# Sequence changes in a two-helix binder for a cyanobacterial STAS domain

The target is a STAS domain-containing protein from Cyanophyceae, shown here as a sequence that may be one domain of a longer protein.

Target sequence: MNILLRPQRNLDIKGASLLQQKILNLMPIPEHSVWVIDLIEVNTIDHFGLTALVAIRKVARQHQCRLFLLNMKPSVRSMLEITELDLEFDEIDSLEYAFDAKIHLVLC

Starting binder, a minibinder of 71 residues: DPIRKRIYSLQLTAEAFKYLMRPLQSRIDRRAAAGDDDQALGNAVKTLHAQLASSLKDVQAEIAELKKLIN

Backbone model:
């Protein structure tokens, strides 16, 4: 099952909690699934948001799933760079790259 | 069980805080050893590390409280 997660708010304490909770509520997800976090609506991220991304990456790896970030804005990229996370996450340019199967949109 | 799910979620968060703090601490140590800093970047790194440390303490306290609720 391929998932597109689209946070509907900035990744602060509440936005980070909603994103992480939504993924955990979707478990179990089939191994080798593709997860995309679509950041199109995210203008800022703080340390809570960064921790949510790290936690989600860990869960994805535990389930042999691939995690991609999509539509990252410069403000979010800067925070990833400060924490050296920019090299730990794969970015994609479009959904076509990530999907050769159906995708399930999850608003969070 | 909602309480156990919350504990698991908070444990993931706590581990992620620790994960983020390690490279920030390493950067702080390397910059101090080199004796030369971009002052703005160095301040941002230290601030973020302090925020993570404070939030880790809060999450660990919440985990401890929730563990009292399970039998």
């Amino acid at each position: 099952m391929n998932i597109l997660l689209r946070p509907q708010r900035n990744l602060d304490i509440k936005g980070a909690s909603l994103l992480q909770q939504k993924i955990l509520n979707l478990m179990p997800i089939p191994e080798h699934s593709v997860w995309v976090i679509d950041l199109i609506e995210v203008n800022t991220i703080d340390h809570f948001g960064l921790t949510a991304l790290v936690a989600i990456r860990k869960v994805a790896r535990q389930h042999q799933c691939r995690l991609f970030l999509l539509n990252m804005k410069p403000s979010v990229r800067s925070m990833l760079e400060i924490t050296e996370l920019d090299l730990e996450f794969d970015e994609i340019d479009s959904l076509e790259y990530a999907f050769d199967a159906k995708i399930h949109l999850v608003l969070c | 069980d909602p309480i156990r799910k919350r504990i698991y979620s908070l444990q993931l968060t706590a581990e992620a805080f620790k994960y983020l703090m390690r490279p920030l601490q390493s950067r702080i140590d390397r910059r101090a050893a080199a004796g030369d800093d971009d002052q703005a970047l160095g301040n941002a790194v230290k601030t973020l590390h302090a925020q993570l440390a404070s939030s880790l303490k809060d999450v660990q306290a919440e985990i401890a409280e929730l563990k009292k609720l399970i039998n």

The site on the target is built mostly from helices. One contributes Q20 and L24, another runs from H47 through V59 to Q62, and a third region spans M79 to E88, with E84 in a loop. It is a largely greasy surface with acidic residues, E81, E84 and E88, at one side. The binder meets it with two helices. On helix 1, S9 and T13 hydrogen-bond to Q20, L12, A16, F17 and L20 cover the hydrophobic middle, and R27 and R30 face E84. On helix 2, L48, Q51, L52 and S55 gather around H47. Every structure and every gain, loss or tie described below is computed, not measured.

Step 1. The swaps are F to Y at position 17 and S to A at position 55. Predicted annotation for the pair: strongly affinity-reducing, so the starting design remains the best design so far. F17 on helix 1 lies against the target's F48 and T51, and Y17 keeps only T51. S55 on helix 2 hydrogen-bonds to H47 and touches F48, whereas A55 makes no steady contact. L48 also loses M79. Alanine cannot replace the serine's hydrogen bond, which probably contributes, though the two swaps are not separated.

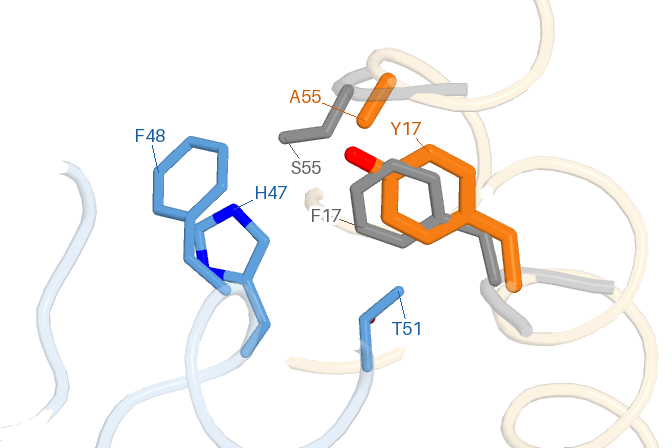
F to Y at position 17 and S to A at position 55, with target residues H47, F48 and T51. Each close-up shows one of several predicted models, with close polar atoms joined by dashes; the discussion ignores those that don't recur across predictions.

Step 2. Here S becomes N at position 9 and L becomes V at position 48. Together they are predicted to make binding weaker, and the starting design is kept. S9 hydrogen-bonds to Q20 through both backbone and side chain; N9 loses both bonds and rests on L24 instead. L48 sits against H47 and M79, while V48 only grazes M79, I82 and T83. L12 loses L24 and L20 loses T83, although Y19 gains a hydrogen bond to R57. The smaller valine probably fills its pocket less well.

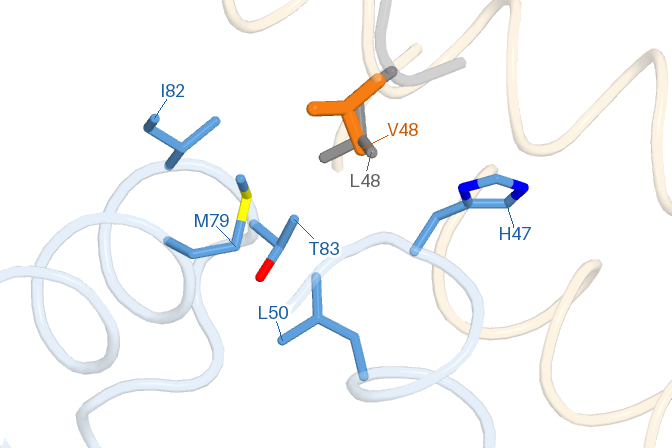
L to V at position 48, with target residues H47, L50, M79, I82 and T83.

Step 3. Two swaps on helix 1 follow: Y to V at position 19 and P to D at position 23. For binding to the target, the pair is predicted to be beneficial, and it is carried forward as the best design so far. Y19 touches V54 and E88 and hydrogen-bonds to E88; V19 keeps only V54. P23 grazes T83 and E84, and D23 reaches nothing steadily. The gains lie elsewhere: R27 now also bonds to the backbone of E81 and lies along E84, and A44 meets I82. The better-placed arginine may be what outweighs the lost contacts.

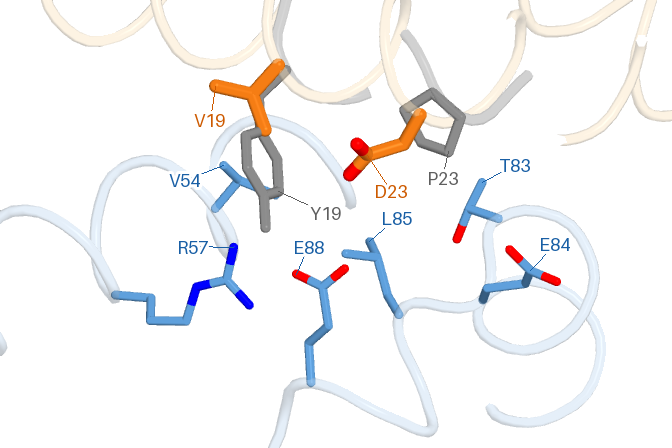
Y to V at position 19 and P to D at position 23, with target residues V54, R57, T83, E84, L85 and E88.

Step 4. The swaps are S to K at position 9 and L to R at position 12. They yield a binder that, compared to the best design so far, is predicted to grip the target far less firmly, and they are dropped. S9 had bonded to Q20 and L12 had covered L24 and V59. The variant settles in a different pose, where K9 only brushes L87 and E88 and R12 forms a salt bridge with E84. Placing a charge where leucine met greasy residues probably disfavors the original arrangement.

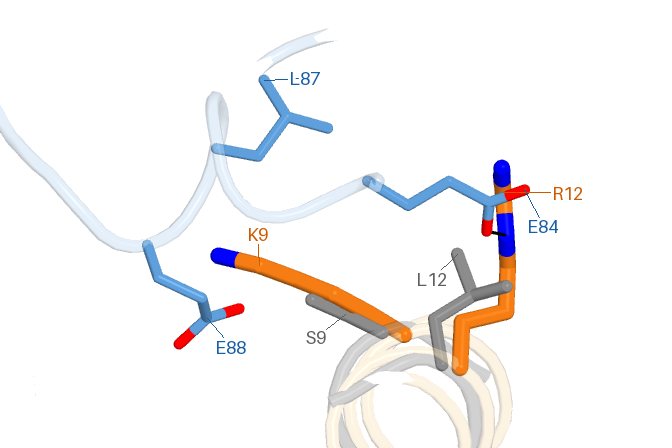
L to R at position 12 and S to K at position 9, with the old binder laid onto the new pose and target residues E84, L87 and E88.

Step 5. This step pairs V to T at position 19 with S to N at position 55. Predicted affinity class: compromised, so the step 3 design stays in place. Yet T19 still lies against V54, as V19 did, and N55 keeps both the hydrogen bond to H47 and the contact with F48 that S55 made. The listed contacts therefore do not explain the loss, nor show which swap causes it.

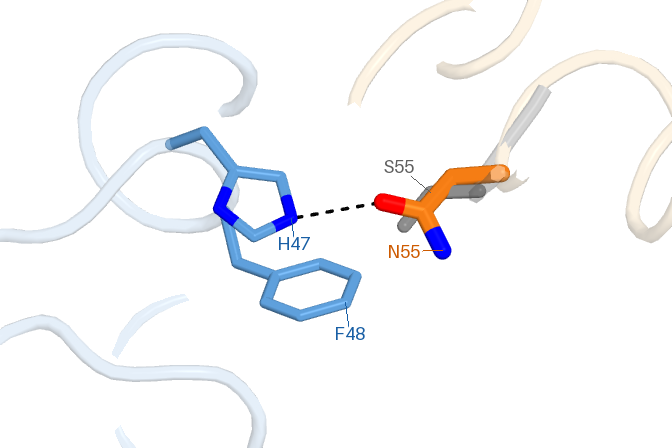
S to N at position 55, with target residues H47 and F48.

Step 6. L becomes A at position 24 on helix 1, and A becomes E at position 40 on helix 2. Once both are adopted, the binder is predicted to bind the target about as before, and the best design so far is unchanged. L24 had rested on T83, and the small A24 reaches nothing steadily. Position 40 has no steady contact before or after. Meanwhile R27 and V45 each pick up I82, which may make up for the missing leucine.

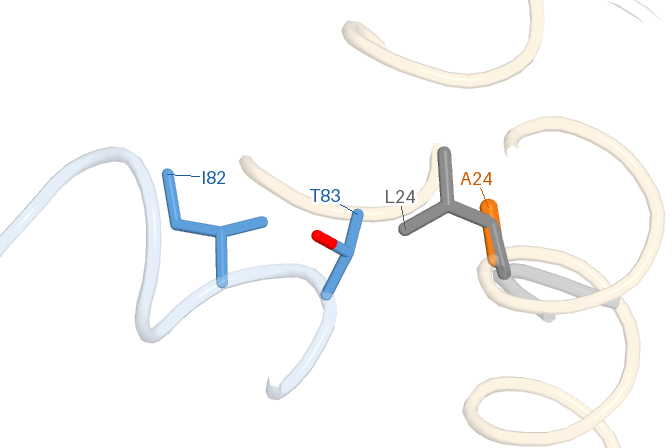
L to A at position 24, with target residues I82 and T83.

Step 7. Both arginines facing the acidic side change: R to M at position 27 and R to A at position 30. Predicted annotation: strongly affinity-reducing, and the swaps are not kept. R27 hydrogen-bonds to the backbone of E81 and I82 and forms a salt bridge with E84, and R30 forms another salt bridge with E84. The model finds no reliable placement for the variant, so its new contacts cannot be read. Neither methionine nor alanine carries a positive charge to offer E84, a likely part of the loss.

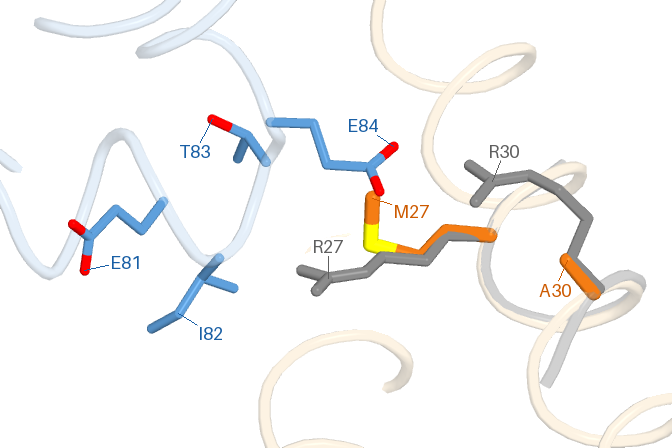
R to M at position 27 and R to A at position 30, with the variant laid onto the earlier design's pose and target residues E81, I82, T83 and E84.

Step 8. The swaps are R to Q at position 30 and L to A at position 48. They are predicted to make binding much weaker, and the step 3 design is retained. R30 holds its salt bridge with E84, while L48, on the other helix, covers M79 and I82. The variant's pose is too uncertain to interpret. Glutamine is uncharged and alanine is much smaller than leucine, so both swaps plausibly cost something, in unknown shares.

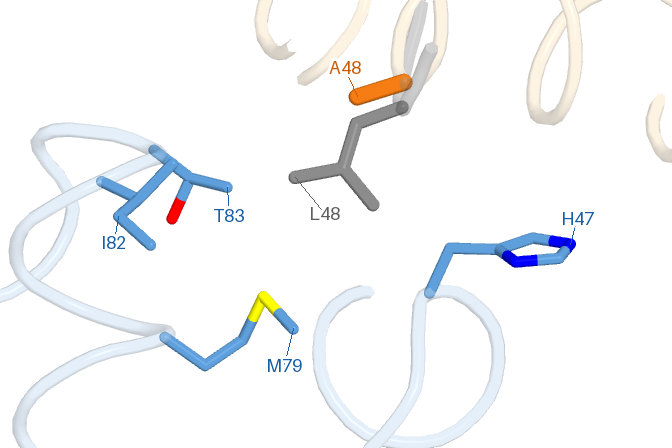
L to A at position 48, with target residues H47, M79, I82 and T83.

Step 9. Two hydrophobic residues are trimmed: L to V at position 20 and V to A at position 45. For binding to the target, the pair is predicted to be very harmful, and it is set aside. L20 sits in the middle of helix 1 against L50, T51, V54 and L85; V20 keeps only V54. Position 45 brushes I82 either way, and F17 gains H47. The shorter valine probably leaves space that leucine had filled, which makes position 20 the likelier source of the loss.

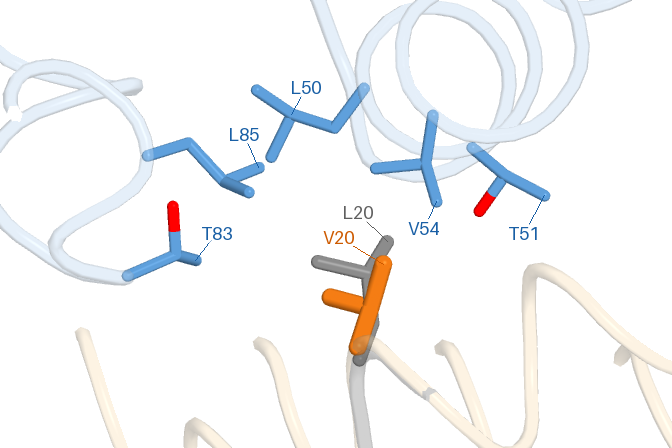
L to V at position 20, with target residues L50, T51, V54, T83 and L85.

Step 10. On helix 1, L becomes Y at position 12 and E becomes S at position 15. The result is a binder predicted to grip the target far less firmly than the best design so far, which therefore stands. L12 lies against L24 and V59, and E15 lightly touches K58. No dependable pose emerges for the variant. Tyrosine is bulkier than leucine and carries a polar hydroxyl, so it may fit poorly between those two hydrophobic residues.

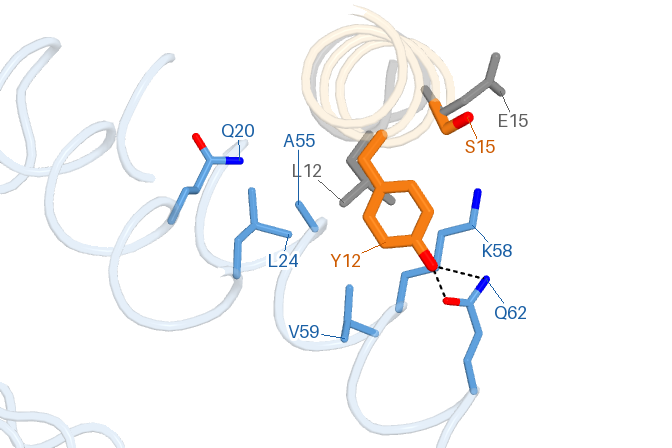
L to Y at position 12 and E to S at position 15, with target residues Q20, L24, A55, K58, V59 and Q62.

Step 11. L to I at position 12 is combined with R to A at position 27. Predicted affinity class: severely compromised, and neither swap is carried forward. I12 keeps V59 but trades L24 for A55. A27 loses the hydrogen bonds to E81 and I82 and the salt bridge, merely brushing E84. S9 also loses its bonds to Q20, and A44 loses I82, though L41 gains it. The missing positive charge beside E84 is a probable contributor.

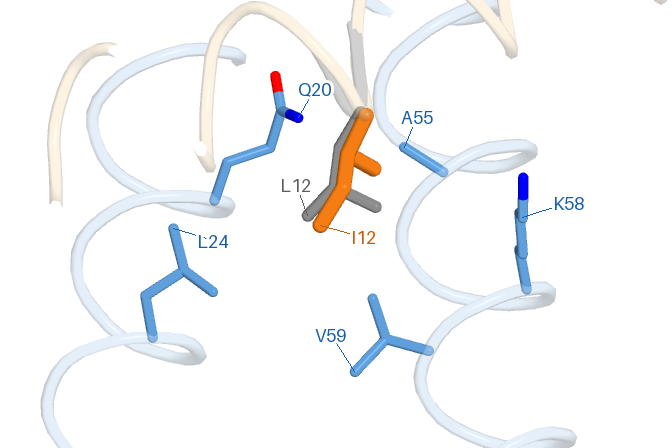
L to I at position 12, with target residues Q20, L24, A55, K58 and V59.

Step 12. The same L to I at position 12 returns, now with L to M at position 52. Once the two are adopted, the binder is predicted to bind about as before, so the step 3 design remains the reference. I12 rests on L24 and A55 rather than L24 and V59. M52 still meets H47, as L52 did, and F17 gains H47. Each swap exchanges one hydrophobic side chain for another, which probably explains the tie. It also shifts suspicion for the step 11 loss towards R27, without proving it.

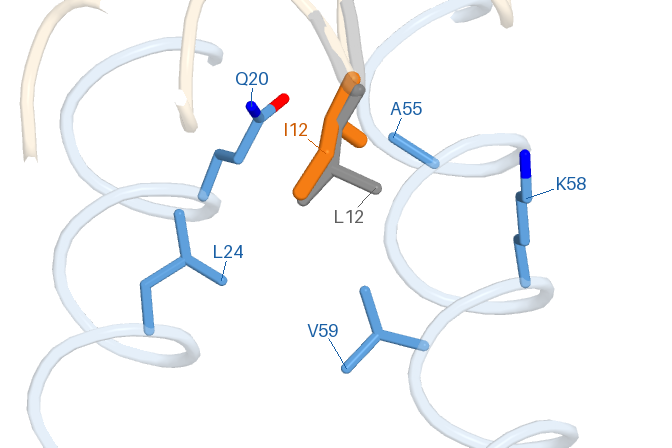
L to I at position 12, with target residues Q20, L24, A55, K58 and V59.

Step 13. The swaps are D to Y at position 23 and S to L at position 55. Predicted annotation: strongly affinity-reducing, and the best design so far is unchanged. D23 has no steady contact to lose, but S55 hydrogen-bonds to H47 and touches F48. The variant cannot be placed with any assurance. Leucine's side chain cannot form the hydrogen bond, which may account for part of the loss; the tyrosine's share is unknown.

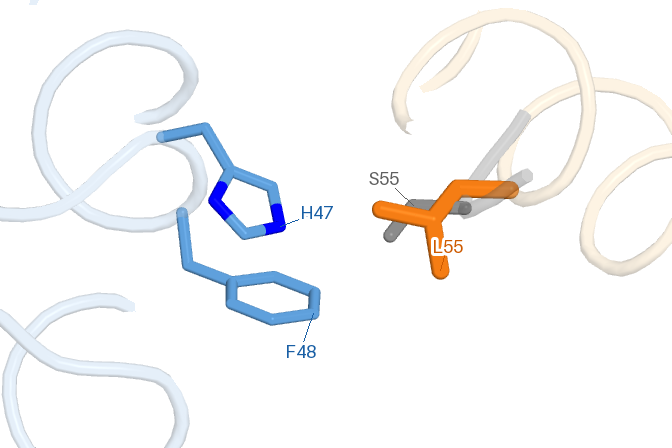
S to L at position 55, with target residues H47 and F48.

Step 14. Helix 2 takes both changes: L to A at position 41 and L to S at position 48. They are predicted to make binding much weaker and are discarded. L41 makes no steady contact, whereas L48 covers M79 and I82. Once more the modelled pose is not trustworthy enough to read. Serine is small and polar, probably a poor stand-in for leucine against two hydrophobic residues.

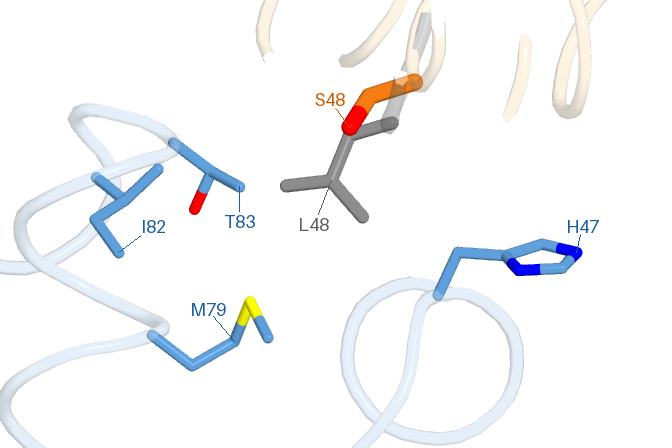
L to S at position 48, with target residues H47, M79, I82 and T83.

Step 15. R becomes F at position 27 and L becomes E at position 41. For binding to the target, this pair is predicted to be very harmful, and the step 3 design is kept. R27 supplies the hydrogen bonds to the backbone of E81 and I82 and the salt bridge with E84; L41 touches nothing steadily. The variant's placement is unclear. Phenylalanine has bulk but no charge, so it probably cannot do the arginine's work.

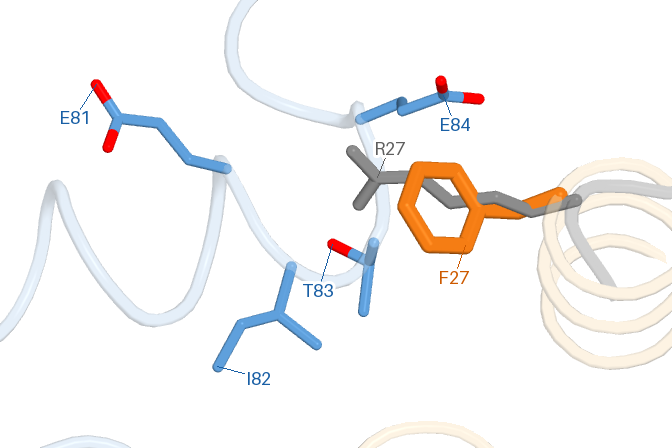
R to F at position 27, with the variant laid onto the earlier design's pose and target residues E81, I82, T83 and E84.

Step 16. F to M at position 17 is joined by D to K at position 23. The pair yields a binder predicted to grip the target more firmly than the best design so far, and it takes that place. M17 keeps both of F17's contacts, F48 and T51. D23 had no steady partner, while K23 lies against L85 and forms a salt bridge with E88. The new pairing of opposite charges is the likeliest reason for the gain, though the swaps are not tested apart.

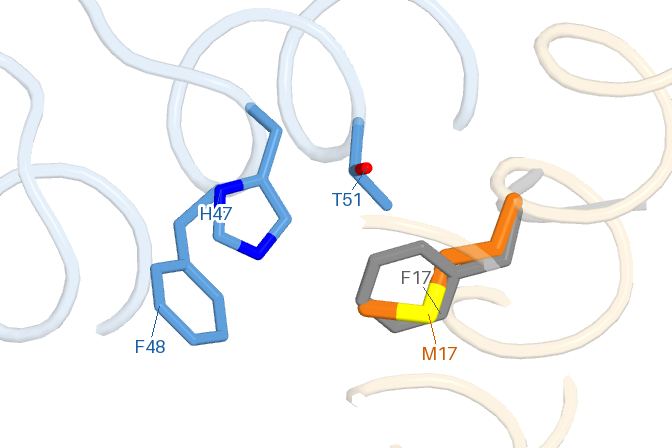
F to M at position 17, with target residues H47, F48 and T51.

Step 17. On helix 2, L becomes F at position 41 and L becomes V at position 48. Predicted affinity class: unaltered, so the step 16 design stays. L41 had only grazed I82, and F41 lies firmly against it. V48 has weak touches on H47, M79, I82 and T83 where L48 had solid contact with M79 and I82, and A44 loses I82. The larger phenylalanine may offset the smaller valine.

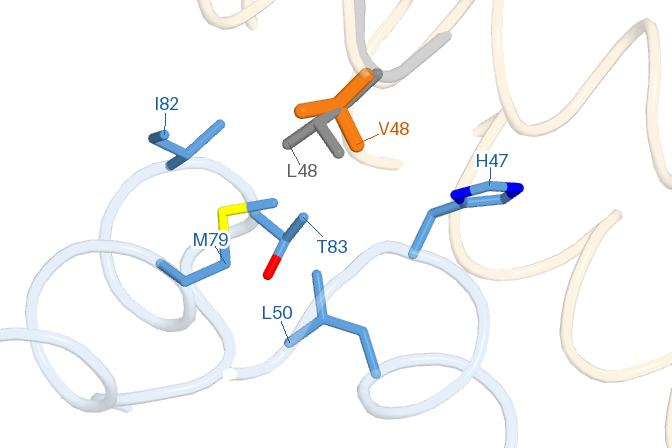
L to V at position 48, with target residues H47, L50, M79, I82 and T83.

Step 18. The swaps are L to Q at position 12 and R to N at position 27. Once they are adopted, the binder is predicted to bind the target more loosely, and they are not kept. Q12 leaves L24 and V59 and only brushes K58. N27 loses the hydrogen bonds and salt bridge, lightly touching I82 and E84. S9 and T13 both lose Q20, while L41 gains I82. Putting a polar group in a greasy spot and removing a charge opposite an acid probably both count.

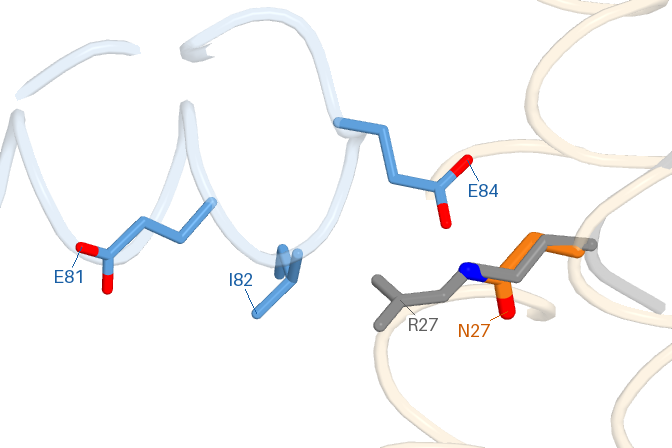
R to N at position 27, with target residues E81, I82 and E84.

Step 19. R becomes S at position 30 and Q becomes F at position 51. Predicted annotation: affinity-neutral, and the step 16 design is still ahead. S30 gives up the salt bridge with E84 and contacts nothing steadily. F51 rests on H47, as Q51 did, and A44 loses I82. R27 still faces E84, which may soften the loss of the second arginine; the aromatic ring on H47 could also help.

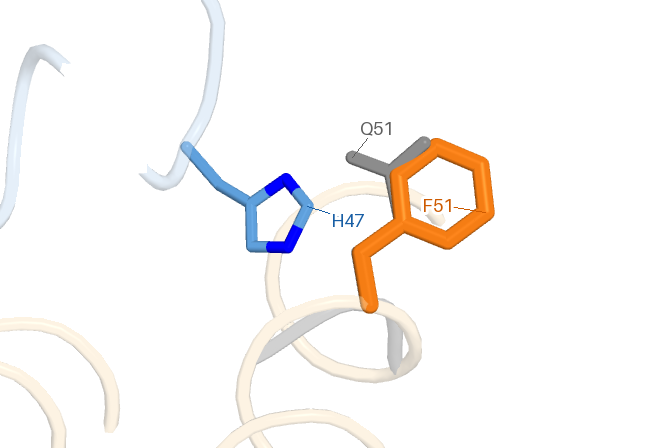
Q to F at position 51, with target residue H47.

The overall best is the step 16 design, which differs from the start by M17, V19 and K23 and is predicted to bind far better than it.

Final sequence: DPIRKRIYSLQLTAEAMKVLMRKLQSRIDRRAAAGDDDQALGNAVKTLHAQLASSLKDVQAEIAELKKLIN

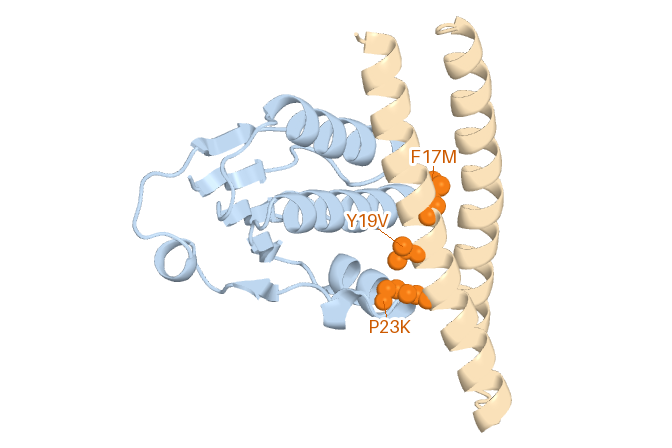
The whole final complex, with the target in pale blue, the binder in pale orange and the side chains that differ from the start as orange spheres.

What this target wants, as far as the predictions go, is a greasy helix 1 with positive charge towards its acidic side. Position 20 favors leucine, which fills the space among L50, T51, V54, T83 and L85; the one trial of valine there fares much worse, alongside a second change. Position 12 favors a branched aliphatic residue: isoleucine ties in one pairing, while arginine, tyrosine and glutamine all appear in losing pairs. Position 17 accepts methionine against F48 and T51, and position 19 does well with valine on V54.

Arginine at position 27 is the most consistent demand. Methionine, alanine, phenylalanine and asparagine all come with losses, each beside another change. Lysine at position 23 suits E88. Arginine at position 30 looks less essential, since serine there is tolerated in one pairing. Leucine at position 24 also seems expendable, as alanine ties.

On helix 2, position 48 favors leucine over M79 and I82. Alanine and serine accompany large losses, while valine loses in one pair and ties in another. Position 55 favors serine, beside H47 and F48; alanine, leucine and asparagine all sit in losing pairs, although asparagine keeps the same contacts. Positions 51 and 52 tolerate phenylalanine and methionine against H47. Serine at position 9, bonded to Q20, also appears worth keeping. The predictions advise against placing charge or extra polarity in the greasy center, shrinking its leucines, or removing the arginine that faces E84. Because the swaps came in pairs, these remain leanings, best checked one change at a time.